User: The target is the flagellar basal body rod protein FlgB from Clostridia.

Target sequence: MSWIDNNNILLSQKSLDYLWEKQRIISENIANNDTPGYKAKTISFEDQLRSNLEQFSNRPDASKNDIRKAILGSNMKIDVSNEESNRLDGNNVNLDVEEVELNRAQLQYQYQIFQINDQFSRIRAAIGK

Starting minibinder: PEELREALETLEIIRATAERALARSGGNPALRRRLRRRLSGIAATDEETREKIRRAEEEEERQ

Advisor: Every structure and binding outcome here comes from a prediction, and none is measured.

User: What do A21P, R24K and I42A do together in the binder?

Advisor: The mutant ranks far worse than the start. Originally, binder A21 lies against target I113, R24 meets target D17 and W20, and I42 touches target F120. The mutant cannot be placed reliably, so its contacts are unknown. Proline may disrupt the first helix, but no single mutation can be blamed.

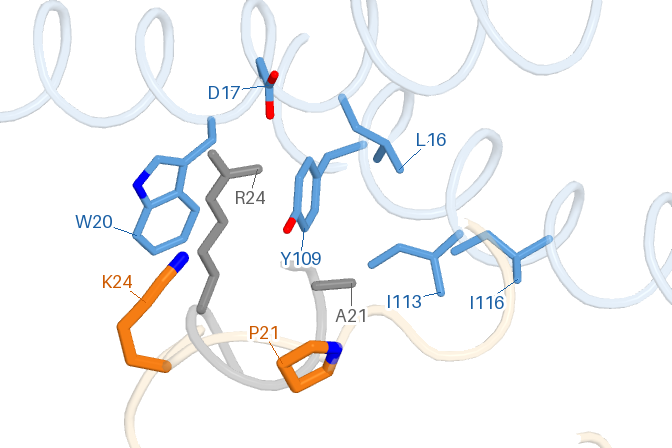
R24K and A21P are overlaid on the earlier pose near target D17, W20 and I113, with old side chains gray, new ones orange and target residues blue. These views use one predicted model apiece and draw its polar contacts as dashes; the discussion ignores those that don't recur across predictions.

User: What about T49V?

Advisor: It ranks about the same, so the starting design stays. Valine in the second helix rests against target I127, which threonine only grazes, but binder A7 loses its contact with I127. The two changes may cancel.

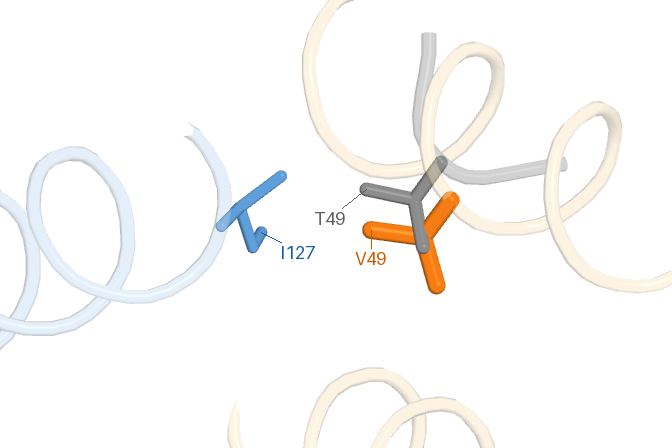
T49V is shown beside target I127.

User: And R24I?

Advisor: The modelled interaction gets weaker. Isoleucine still touches target W20 and adds Y109, but gives up arginine's salt bridge to target D17. Nonpolar contact apparently cannot replace that charge pair.

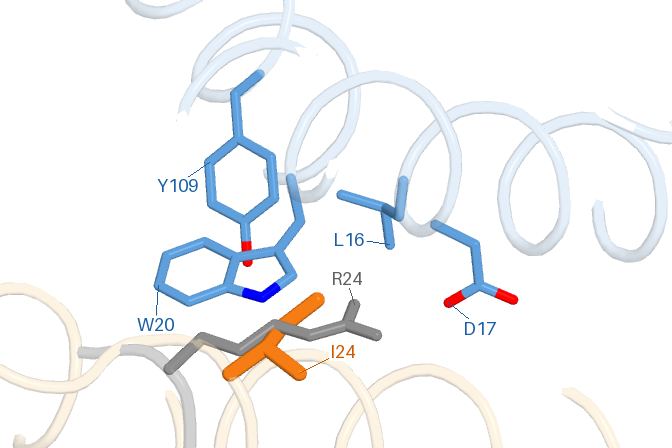
R24I is shown with target D17, W20 and Y109.

User: How do L11M, R20Y and L31H fare?

Advisor: The calculation strongly disfavors them. In the starting binder, L11 contacts target F120 and I123, R20 bonds with target Q13 and D17, and L31 touches target I113. No dependable pose emerges for the mutant, so contacts cannot say which mutation matters.

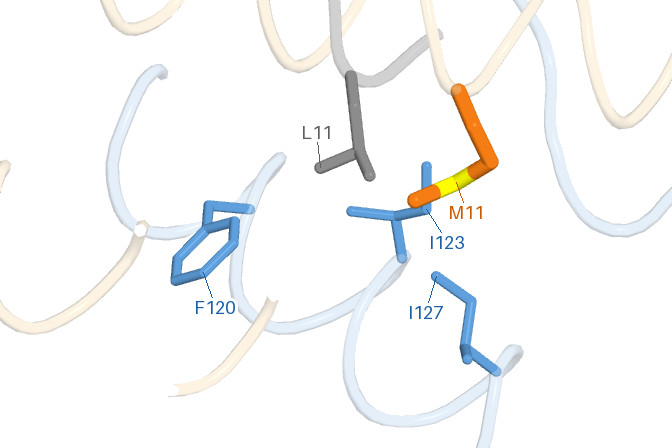
L11M is overlaid on the earlier pose near target F120, I123 and I127.

User: What happens with T10G?

Advisor: It ranks better and becomes the best design so far. Threonine in the first helix hydrogen-bonds to target N6 and presses against I9 and I123, all of which glycine only brushes. Binder E6 and I13 gain backbone hydrogen bonds with target N6 and Q13, respectively, and E6 pairs with target K64. Meanwhile, binder I14 loses target F120, and R20 loses its hydrogen bond to target Q13. Removing the side chain may let the helix settle more favorably.

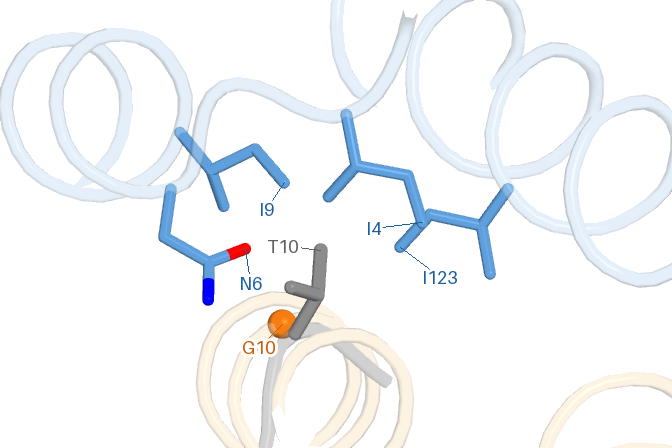
T10G is shown among target N6, I9 and I123.

User: What does R20Y do on that background?

Advisor: The mutant is far inferior by the score. Tyrosine replaces the salt bridge to target D17 with a hydrogen bond. Binder R24 also loses its bridge to D17, E48 its bridge to target R124, and I13 its backbone bond to target Q13. The bulky ring seems to disturb the wider interface.

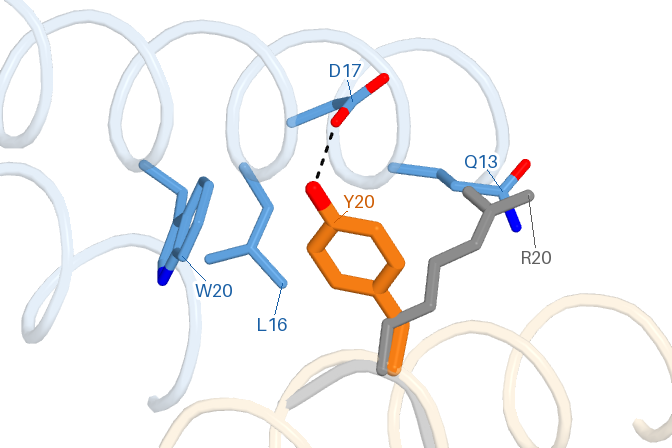
R20Y is shown near target Q13, D17 and W20.

User: How about I14L?

Advisor: The calculation favors it, and it joins T10G in the best design so far. Both side chains reach from the first helix to target I9 and Q119, but leucine exchanges I123 for I116 and F120. Its shape probably suits this largely nonpolar patch better.

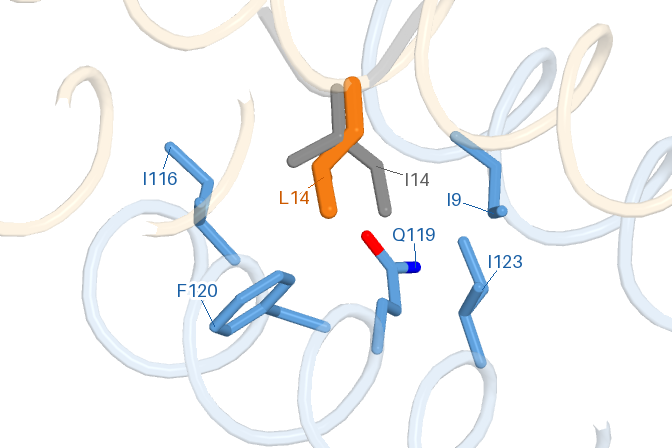
I14L is shown with target I9, I116, Q119, F120 and I123.

User: What comes of E3I, L11I and R24E?

Advisor: The modelled interaction gets much weaker. Binder position 3 hardly meets the target either way, while I11 keeps target I123 but loses F120. Binder E24 hydrogen-bonds to target Y109, yet puts a negative charge beside target D17, where arginine forms a salt bridge. Repulsion is a plausible contributor, though this mutant does not isolate it.

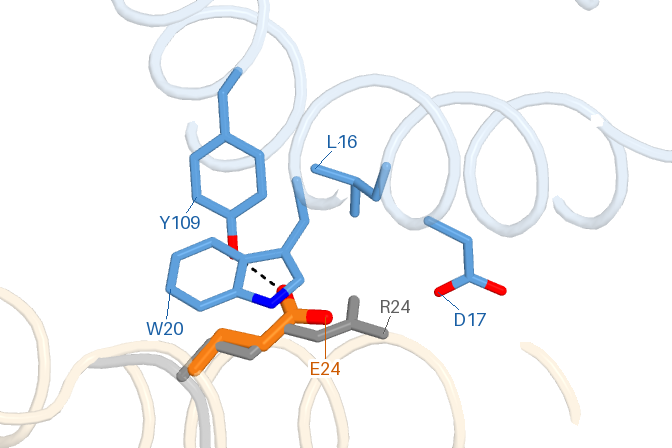
R24E is shown near target D17, W20 and Y109.

User: And E6D, L31Y and T45Q?

Advisor: The ranking is essentially unchanged, and they are not kept. The binder adopts a different pose. Its position 6 moves from target N6 and K64 to F120 and R124, while position 31 leaves the edge of target I113 for the target's W20, Q23 and R24. Binder Q45 lacks threonine's contact with target F120. The new arrangement brings no predicted advantage.

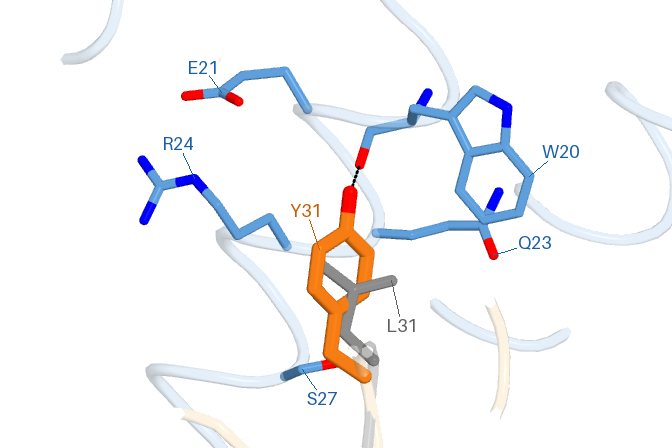
L31Y is shown near target W20, Q23 and R24, with the old binder overlaid on the new pose.

User: What does L11Q do?

Advisor: It ranks worse than the best design so far. Leucine touches both target F120 and I123, whereas glutamine keeps only I123. A polar amide is probably a poor partner for this hydrophobic surface, and isoleucine's loss of the same contact suggests that shape matters too.

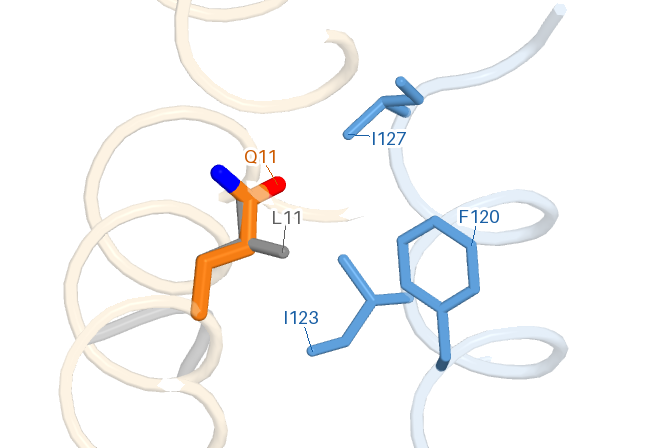
L11Q is shown beside target F120, I123 and I127.

User: What if R24I is made now, with G10 and L14 in the binder?

Advisor: Here it is far inferior by the score. Isoleucine again contacts target W20 and Y109 at the expense of the D17 salt bridge. Losses on both backgrounds argue for a positive charge here, although these contacts do not explain why this loss is larger.

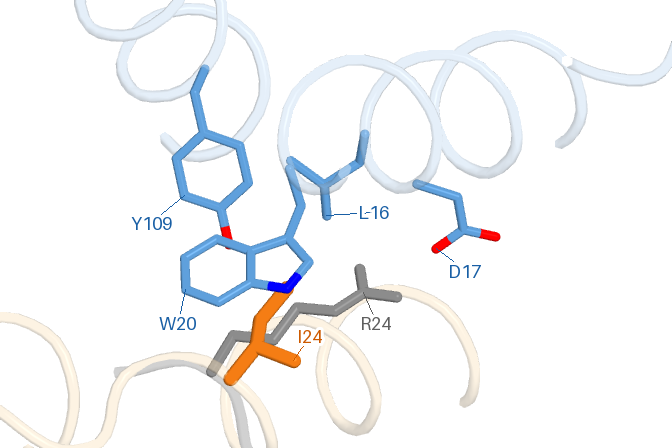
R24I is shown among target L16, D17, W20 and Y109.

User: How do A16V, R38L and E48R turn out?

Advisor: The mutant is superior by the score, and all three mutations carry forward. In the second helix, R38 hydrogen-bonds to target N117, whereas L38 nestles against I116, N117 and F120. Binder positions 16 and 48 only skim the target before and after. Elsewhere, binder A7 and T49 gain contact with target I127, and L35 with target I113. Broader hydrophobic packing may explain the gain, but the credit belongs to the set.

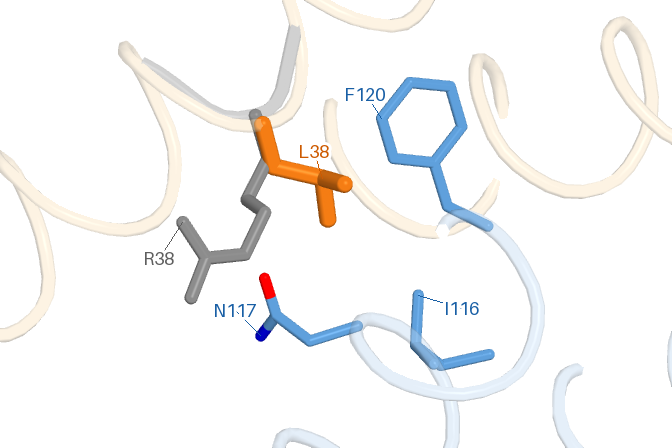
R38L is shown with target I116, N117 and F120.

User: What about L38E?

Advisor: The calculation disfavors it. Glutamate keeps target N117 but loses I116 and F120. Binder L35 also leaves target I113, and K52 loses its hydrogen bond to the backbone of target G128. This supports a preference for a nonpolar side chain at position 38.

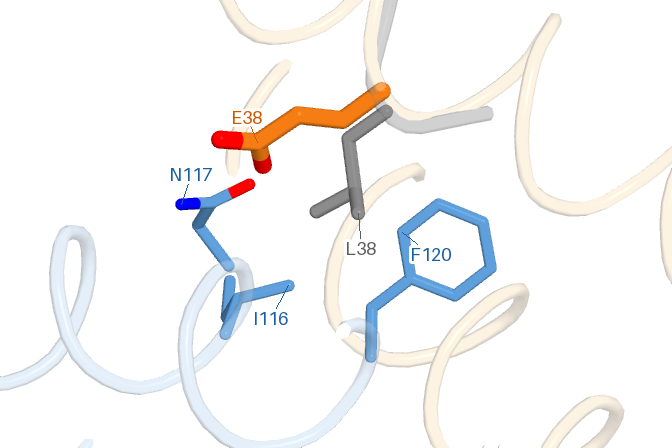
L38E is shown beside target I116, N117 and F120.

User: What is the effect of G10L, L14R and R24K?

Advisor: Together they rank far worse. Binder L10 reaches target W3, I4 and I123, while E6 loses its backbone bond to target N6. Binder R14 hydrogen-bonds to target Q119, but loses F120 and brings charge among isoleucines. K24 preserves arginine's contacts with target D17 and W20. Bulk at 10 and charge at 14 are therefore the likelier causes, though neither is tested alone.

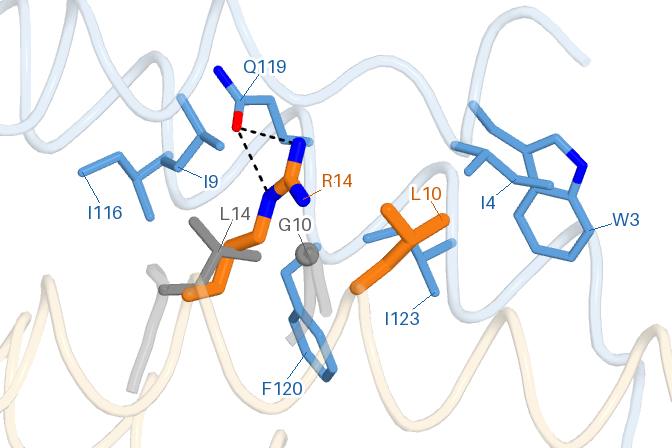
L14R and G10L are shown near target W3, I4, I9, Q119 and I123.

User: And R20Q?

Advisor: It is about level with the best design so far and is not adopted. Glutamine loses the salt bridge to target D17 and only grazes Q13 and D17. That bridge thus seems dispensable, suggesting that the R20Y penalty reflects the ring more than the missing charge.

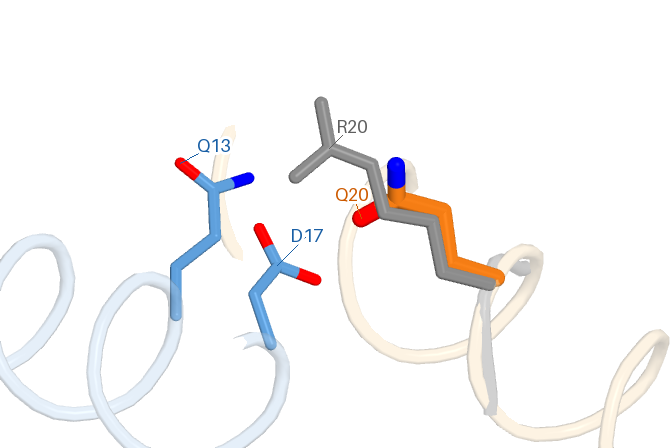
R20Q is shown with target Q13 and D17.

User: How does L14F fare?

Advisor: The modelled interaction stays about the same, so leucine remains. Phenylalanine keeps leucine's partners and adds target I123, and binder E3 gains a hydrogen bond to target W3. However, binder L11, T17 and L35 lose target I123, I116 and I113, respectively. The larger ring may simply redistribute the packing.

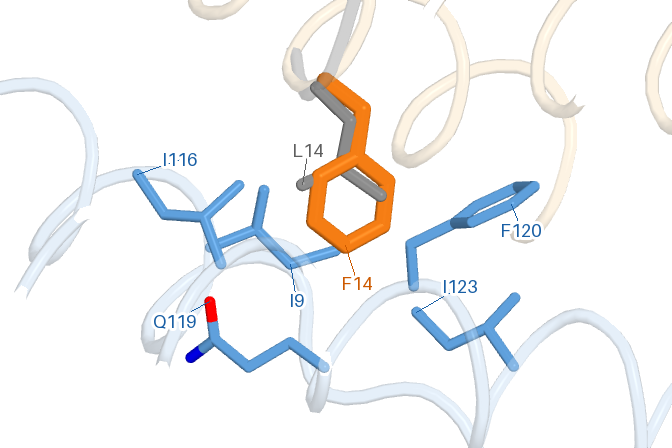
L14F is shown among target I9, I116, Q119, F120 and I123.

User: Which design is best overall?

Advisor: The one carrying T10G, I14L, A16V, R38L and E48R, which ranks far better than the start and has a confidently predicted interface.

Its sequence: PEELREALEGLEILRVTAERALARSGGNPALRRRLRRLLSGIAATDERTREKIRRAEEEEERQ

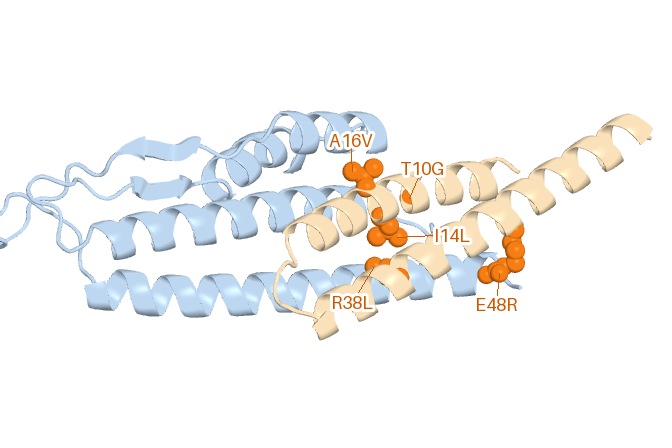
The final complex shows the target in pale blue and the binder in pale orange, with side chains that differ from the start as orange spheres.

User: What does this target want from a binder?

Advisor: The predictions favor hydrophobic coverage of target I9, I116, F120 and I123, supplied by leucines at binder positions 11, 14 and 38, with phenylalanine tolerated at 14. Binder L31 and L35 extend that surface to target I113, I42 and T45 flank target F120, and A7 and T49 meet target I127.

Along the first helix, they favor glycine over threonine at 10, and arginine at 24 to pair with target D17 while lying against W20. Binder I13 and T17 add hydrogen bonds to target Q13, and position 20 accepts arginine or glutamine. The calculation disfavors glutamine at 11, tyrosine at 20, isoleucine at 24 and glutamate at 38. Bulk at 10, charge at 14, proline at 21 and an acid at 24 also look worth avoiding, though that evidence comes only from combined mutations.